Researcher: The site mixes acidic and basic side chains with nonpolar patches and an exposed strand edge, so a binder has to cover greasy surface while accommodating charges of both signs. The target is a PTS EIIA type-4 domain-containing protein from unclassified Elusimicrobiota, and the binder is a nanobody.

The target sequence is: MINIIVVTHGEFGAYLVEAAEGIVGRQDQGVRVIATSSRLSVPEISAKIARALRELATPDGTIVFTDMPGGTPNNLSFPLIKDMPRVEMVSGVNLCMLVSAFSYRARMPLESLVEKIVADGQKAIRDVRRMFLAAAGRC

The starting nanobody is: QLQLVESGGGLVQAGGSMRLSCAASGSISNYRIGWHRQAPGKQRELVAAIVFFRTNYDDSVKGRFTISRDNTKNTVYLQMNSLKVEDTAVYYCARRSHTDDGISYYWGQGTQVTVSS

This is the structural model for those sequences.
Amino acid sequence: MINIIVVTHGEFGAYLVEAAEGIVGRQDQGVRVIATSSRLSVPEISAKIARALRELATPDGTIVFTDMPGGTPNNLSFPLIKDMPRVEMVSGVNLCMLVSAFSYRARMPLESLVEKIVADGQKAIRDVRRMFLAAAGRC
Amino acid sequence: QLQLVESGGGLVQAGGSMRLSCAASGSISNYRIGWHRQAPGKQRELVAAIVFFRTNYDDSVKGRFTISRDNTKNTVYLQMNSLKVEDTAVYYCARRSHTDDGISYYWGQGTQVTVSS
Repeated sequence: MINIIVVTHGEFGAYLVEAAEGIVGRQDQGVRVIATSSRLSVPEISAKIARALRELATPDGTIVFTDMPGGTPNNLSFPLIKDMPRVEMVSGVNLCMLVSAFSYRARMPLESLVEKIVADGQKAIRDVRRMFLAAAGRC
Repeated sequence: QLQLVESGGGLVQAGGSMRLSCAASGSISNYRIGWHRQAPGKQRELVAAIVFFRTNYDDSVKGRFTISRDNTKNTVYLQMNSLKVEDTAVYYCARRSHTDDGISYYWGQGTQVTVSS
């Protein structure tokens, strides 16, 4: 089973996980959530990420979700994982990405799951008015 | 730091009703909140849980107990009807959270419920 780490500014990563569990069922194993805040030092946050990576290490792999490129979660996670071939990182986490991850982490290899998660996350981001107008169409 | 405080326990006759309250020091609207109970000499067990719009119940209490939430008061309730002597226990409120250590429970101090025959 592929394990999941979510690292976000503040606590909203935990809220996303709870919402995804509401859709796909409880994820009692192999999921860690790390909140960054101004009250935690950089070494403290890095130590939490490093510990989660160590404790969740598995031959099946681990996916680290972060909230935005260039943010603190991303900048602290990437140096820790860059030399870990069984760990992948996906930024811009949204609810659809977590739903896909939880639905398929027991039945897909790491590389295929990462591709699916990115695709599903991107497909969920729509300009809804433009999508409606395009469907109504012109010849 | 989140604090959970249970209240509403006491002595009640079998067949009676009681409502427990769990007041939280912080927001509970996005978290899984559960009522657990521990009878003397037994393990603590989940009775009911609520997260967002979903509830679940242990089979032994389905149809008799109802969990609900008031987010404006940061309070979770357990309405207990048709009480049985077997429901006698200390009832704990808990928040289940995903953390950097995995699943963690934040427990209240408990409230005693005693059902007399």

Modeller: All the structures and binding outcomes here are computed, and none is measured. Numbering runs sequentially along each chain, with no antibody scheme. Every substitution is in the binder, and each variant is compared with the reference, the best design so far.

Researcher: Do F52Y and Y105F together help or harm binding?

Modeller: Neither, by prediction, so the start remains the reference. In CDR2, F52 rests against target A19, whereas the tyrosine only grazes target Y15. In CDR3, Y105 has a marginal contact with target R26 that phenylalanine does not maintain, so there seems little to lose there.

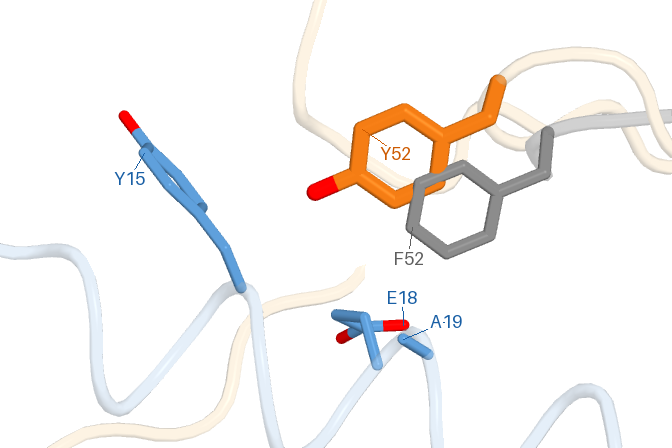
F52Y near target Y15, E18 and A19, with the old side chain gray, the new one orange and target residues blue. Dashes in these pictures mark polar contacts in a single prediction; some don't hold up in repeat predictions, and the text doesn't count them.

Researcher: Does R96L leave binding intact?

Modeller: No, predicted binding is severely impaired. R96 in CDR3 forms salt bridges with target E18, E21 and D28, despite lying near the positive target R26. With leucine, the nanobody cannot be placed reliably. Arginine's long, charged, hydrogen-bonding side chain probably anchors it to this acidic cluster, and R96 stays.

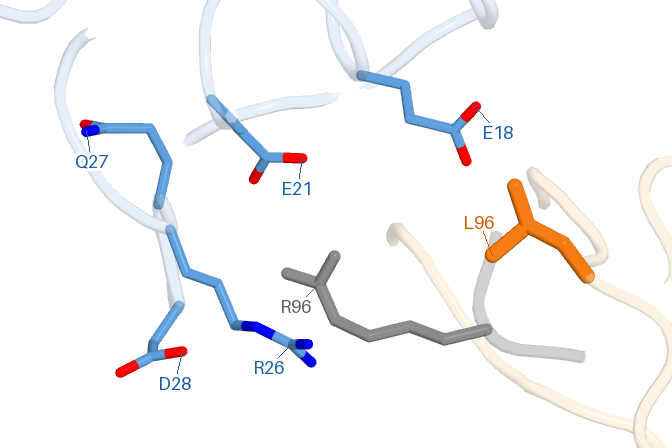
R96L beside target E18, E21, R26 and D28.

Researcher: Will the target be bound less tightly after D101E?

Modeller: No, more tightly in the model, and this becomes the reference. Either acid at this CDR3 position pairs with target R51, while elsewhere binder Y105 gains a hydrogen bond to target R26. Glutamate's extra methylene may let the salt bridge form with the loop in a more comfortable position.

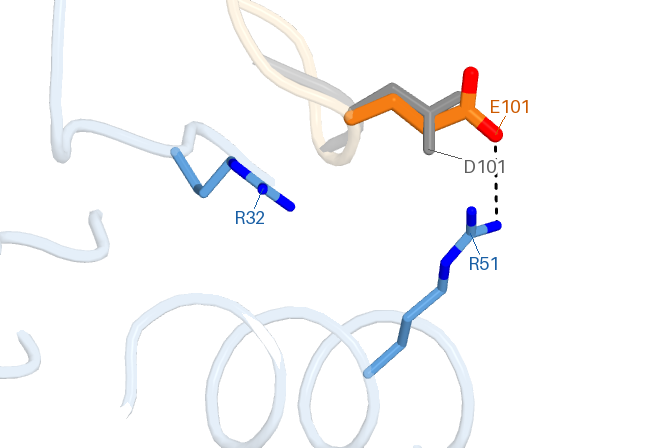
D101E with target R32 and R51.

Researcher: Would V51N with R96Y be expected to raise or lower binding?

Modeller: Lower it, most likely by a lot, so neither is kept. Binder V51 in CDR2 only brushes target E18, while R96 holds the acidic cluster. The variant has no dependable docked arrangement. Losing arginine is the likelier cause, though this pair cannot separate the two effects.

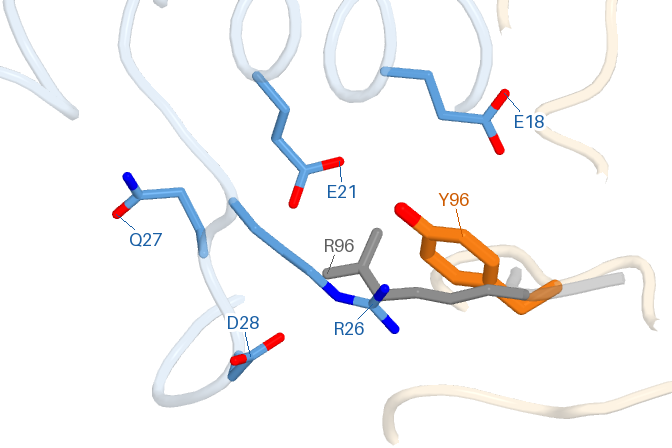
R96Y among target E18, E21, R26 and D28.

Researcher: Does F52Y alone make this a weaker binder?

Modeller: No, predicted binding is about the same, and F52 stays. In the reference, phenylalanine lies against target E18 and A19. Tyrosine keeps the A19 contact and hydrogen-bonds to the backbone of target Y15. That bond may only repay the cost of taking the hydroxyl out of water.

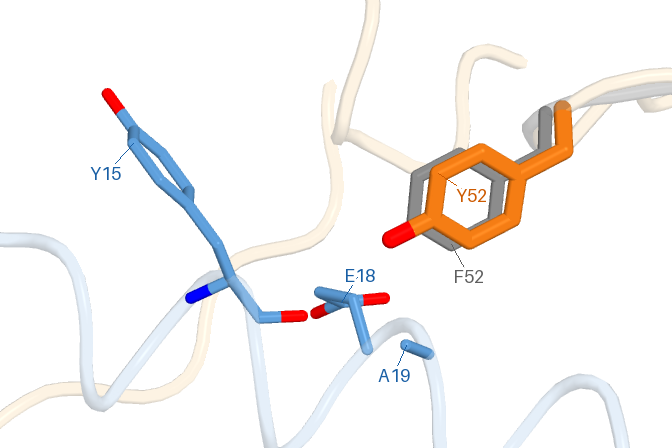
F52Y beside target Y15, E18 and A19.

Researcher: Tell me plainly whether R96Y with T99W helps or harms.

Modeller: It greatly harms predicted binding, and both are dropped. In the reference, R96 makes its salt bridges and T99, also in CDR3, pairs its backbone with that of target V33. The variant's placement is too uncertain to say what tryptophan does.

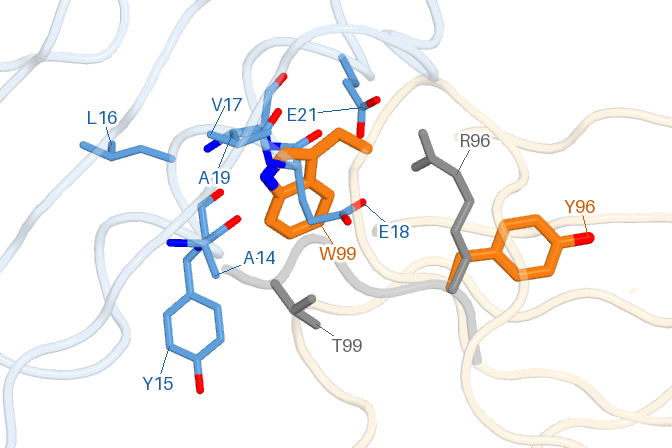
R96Y and T99W laid onto the earlier design's pose, near target Y15, V17, E18 and E21.

Researcher: Does R96Y by itself leave binding intact?

Modeller: No, modelled binding is far weaker, so the reference stands. The salt bridges to target E18, E21 and D28 give way to no trustworthy complex. Tyrosine here is enough to produce a loss like those in both paired variants, which leaves V51N and T99W unjudged.

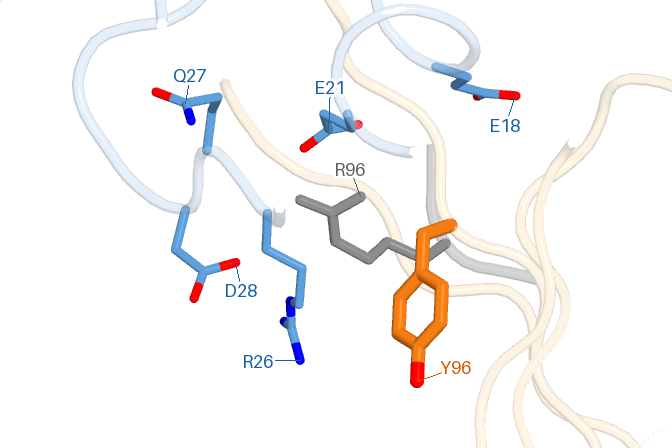
R96Y with target E18, E21, R26, Q27 and D28.

Researcher: Will the target be held less tightly after S97T?

Modeller: No, about equally tightly by prediction, and serine stays. S97 in CDR3 skims target E18, and threonine skims both E18 and target A14. The added methyl group apparently buries too little to matter.

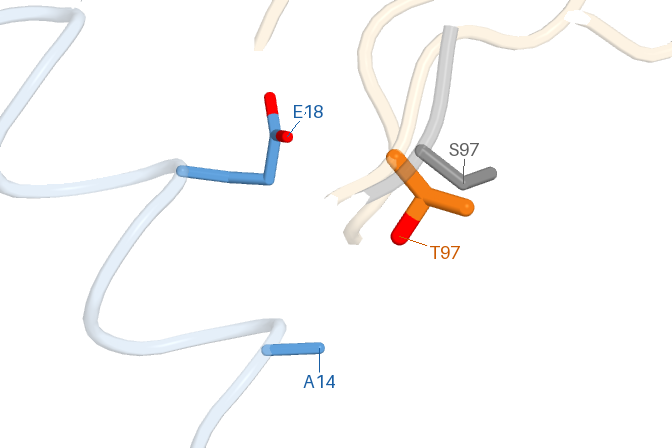
S97T near target A14 and E18.

Researcher: Would you expect H98I to raise or lower binding?

Modeller: Lower it sharply, most likely, so histidine is retained. H98 in CDR3 nestles among target V17, E21, V31 and V33 and hydrogen-bonds to E21. With isoleucine, no convincing binding mode emerges. This spot seems to suit a flat ring that combines packing with a polar bond, which a branched hydrocarbon cannot do.

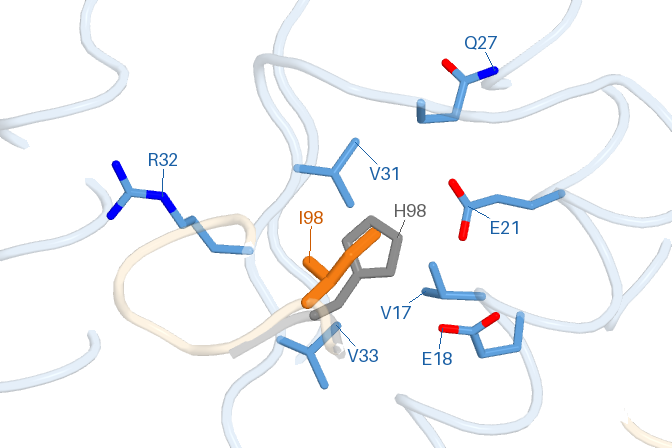
H98I amid target V17, E21, V31 and V33.

Researcher: Do Y31L and R32S make it a weaker binder?

Modeller: No, a stronger one by prediction, and both CDR1 substitutions enter the reference. Leucine lies against target Y15, as tyrosine does. Binder R32 sits near the like-charged target R26, whereas S32 removes that charge and has a backbone hydrogen bond with target E18. Relief of repulsion is plausible, but neither substitution is isolated.

Other contacts shift too. Binder R54 now meets target V24 and G25, and binder N56 meets target R26. Meanwhile, binder R96 loses its bridge to target E18, and binder Y105 its hydrogen bond to target R26.

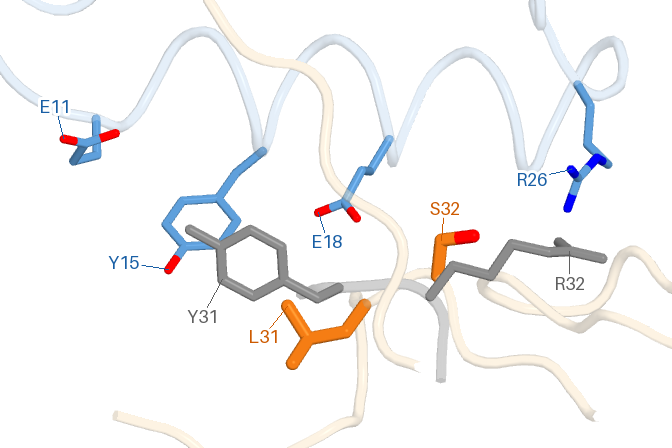
Y31L and R32S with target E11, Y15, E18 and R26.

Researcher: Does N30S help or harm?

Modeller: Neither, really, in the prediction, so N30 stays. Both side chains at this CDR1 position make only glancing contact with target Y15 and E18. The backbone hydrogen bond between binder S32 and target E18 disappears at no evident cost, suggesting that it contributes little.

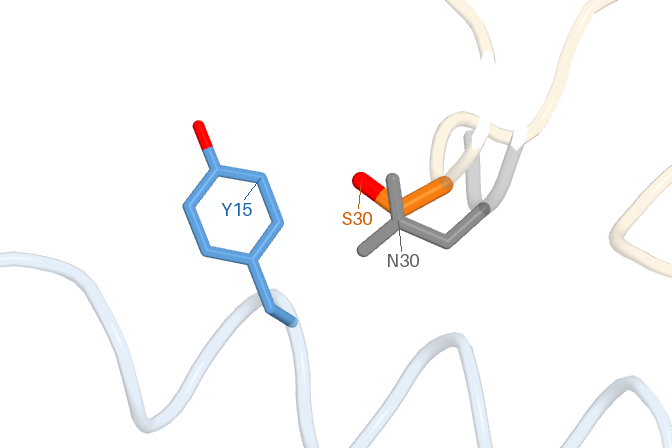
N30S beside target Y15.

Researcher: Is binding intact after T99L with D100G?

Modeller: No, it is predicted to be badly impaired, and neither is carried forward. Binder T99 and D100 pair backbone to backbone with target V33. D100 also has a backbone hydrogen bond with target R32, touches target I34 and K48, and forms a salt bridge with K48. In the variant, leucine lies against target E11 and A14, and glycine scarcely reaches target V33.

Binder H98 and E101 gain contacts, while S32 and N56 lose some. The loop appears to slip off the strand edge, perhaps helped by glycine's flexibility, though either substitution could be responsible.

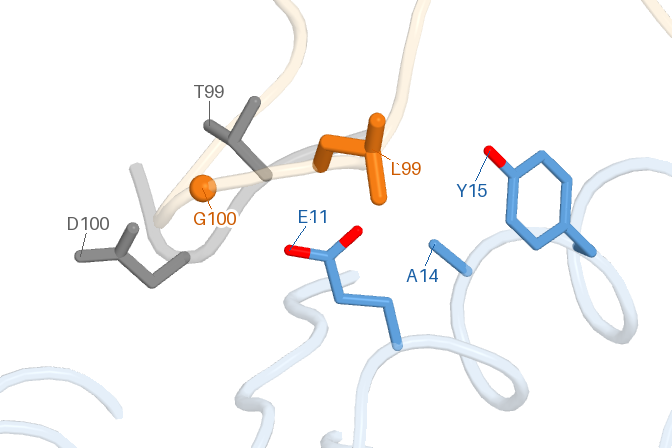
T99L and D100G, with the old binder laid onto the new pose, near target E11, A14 and Y15.

Researcher: Will the target be bound less tightly after S97R?

Modeller: No, more tightly according to the model, making this the reference. Serine has no persistent target contact at this stage, while arginine reaches target E11 and forms a salt bridge. Its length and charge probably recruit an acid that serine and threonine cannot reach.

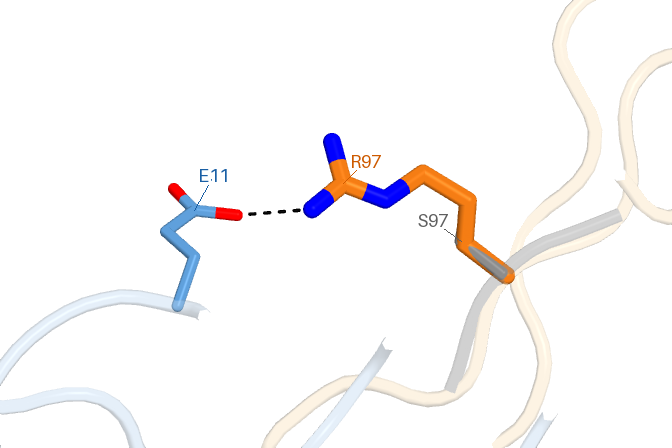
S97R with target E11.

Researcher: Should V51E with G102R raise or lower binding?

Modeller: Lower it substantially, the prediction says, and both are discarded. Binder V51 now fits against target E18 and G22. Glutamate instead contacts target R26 and forms a salt bridge there, while binder F53 gains packing against target G22 and I23 and a backbone bond to G22. Binder position 102 in CDR3 remains at the fringe, near target R32.

These gains do not explain the loss. An acid may be costly near the target's acidic cluster, or the loop may need glycine's flexibility.

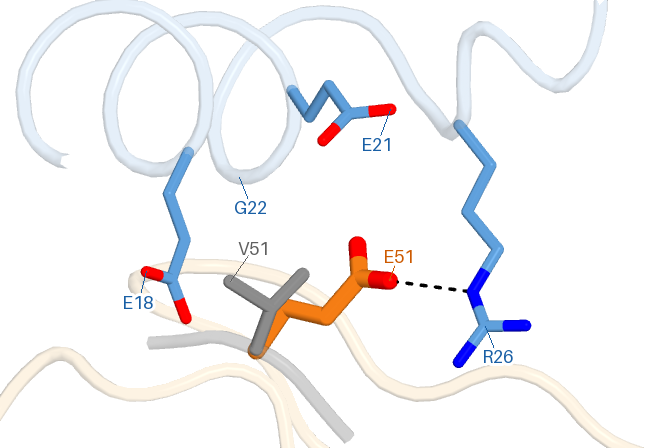
V51E among target E18, E21, G22 and R26.

Researcher: Do R96K and T99M weaken the binder?

Modeller: Yes, it is predicted to be much weaker, so the reference holds. Lysine keeps the salt bridges to target E21 and D28 but lacks arginine's hydrogen bond to the backbone of target Q27. Methionine preserves the backbone pairing with target V33. Elsewhere, binder E101 loses its bridge to target R51, and binder S32 its packing against target E18. Charge alone may be insufficient at 96, but methionine could also be responsible.

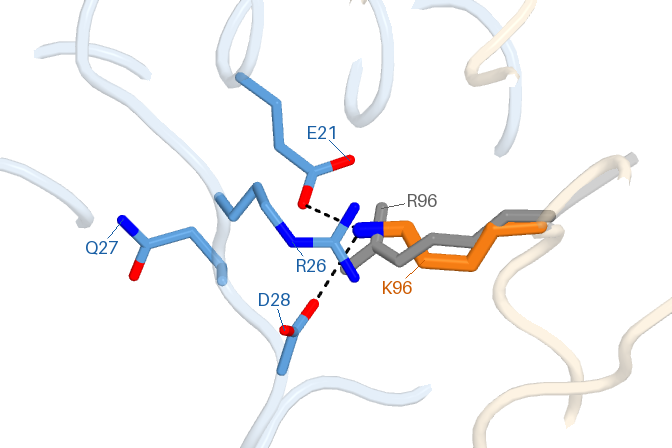
R96K beside target E21, R26, Q27 and D28.

Researcher: Does L31F help or harm binding?

Modeller: It harms predicted binding and is not kept. Leucine by now only brushes target Y15 and E18. Phenylalanine settles against Y15, but neighbouring binder S32 loses its packing on target E18. The contacts give no clear reason for the decline.

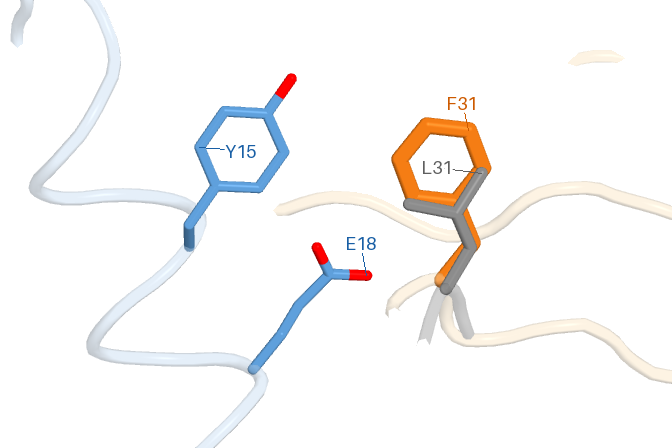
L31F near target Y15 and E18.

Researcher: Do L31K and I33M leave binding intact?

Modeller: Yes, and they are predicted to improve it, so both join the reference. Lysine lies along target Y15, which leucine only grazes. Binder position 33 in CDR1 has no lasting target contact with either side chain. Binder S32 again loses its packing on target E18, so that loss alone is unlikely to explain the L31F result. Lysine may suit the nearby acids, or methionine may adjust the loop from within, and the pair shares the credit.

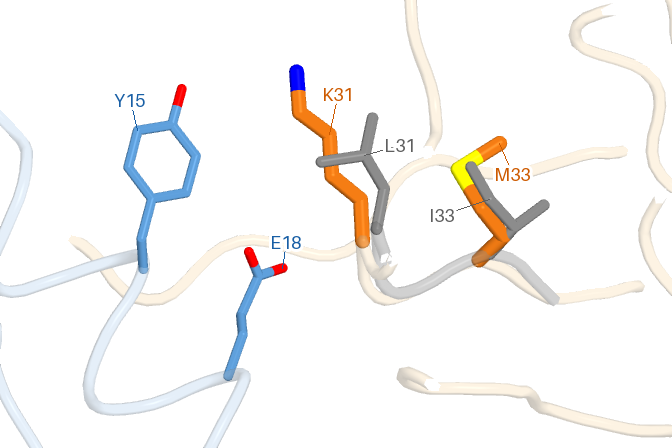
L31K and I33M with target Y15 and E18.

Researcher: Which design ranks highest overall?

Modeller: The one carrying Y31K, R32S, I33M, S97R and D101E relative to the start. Its predicted binding is far better, and its interface is modelled with confidence.

Its sequence is: QLQLVESGGGLVQAGGSMRLSCAASGSISNKSMGWHRQAPGKQRELVAAIVFFRTNYDDSVKGRFTISRDNTKNTVYLQMNSLKVEDTAVYYCARRRHTDEGISYYWGQGTQVTVSS

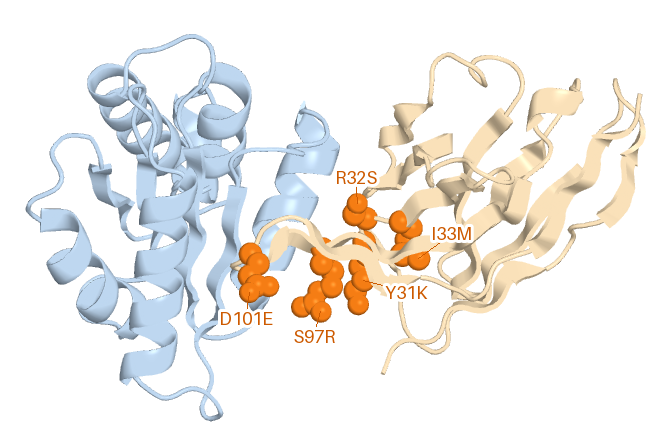
The whole final complex, with the target pale blue, the binder pale orange and side chains that differ from the start as orange spheres.

Researcher: What does this target want from a binder?

Modeller: The predictions favor an interface centred on CDR3. They favor arginine at 96 facing target E21 and D28, arginine at 97 reaching target E11, and histidine at 98 bonding to target E21 among the valines. Binder R95 also pairs with target E18, though no variant tests it. T99 and D100 hold the binder's backbone against target V33, and the acids at 100 and 101 meet target K48 and R51, with glutamate preferred at 101.

Around that core, the favored design sets binder V51 and F52 against the target helix, with tyrosine about as good at 52. Its CDR1 has lysine at 31, a small neutral residue at 32 and methionine at 33, each supported only by paired substitutions.

The predictions argue against leucine or tyrosine at 96, isoleucine at 98 and phenylalanine at 31, and against the pairs T99L with D100G, V51E with G102R, and R96K with T99M. They favor keeping the CDR3 anchors in place and extending charged side chains toward opposite charges, but an added contact does not by itself mean better predicted binding.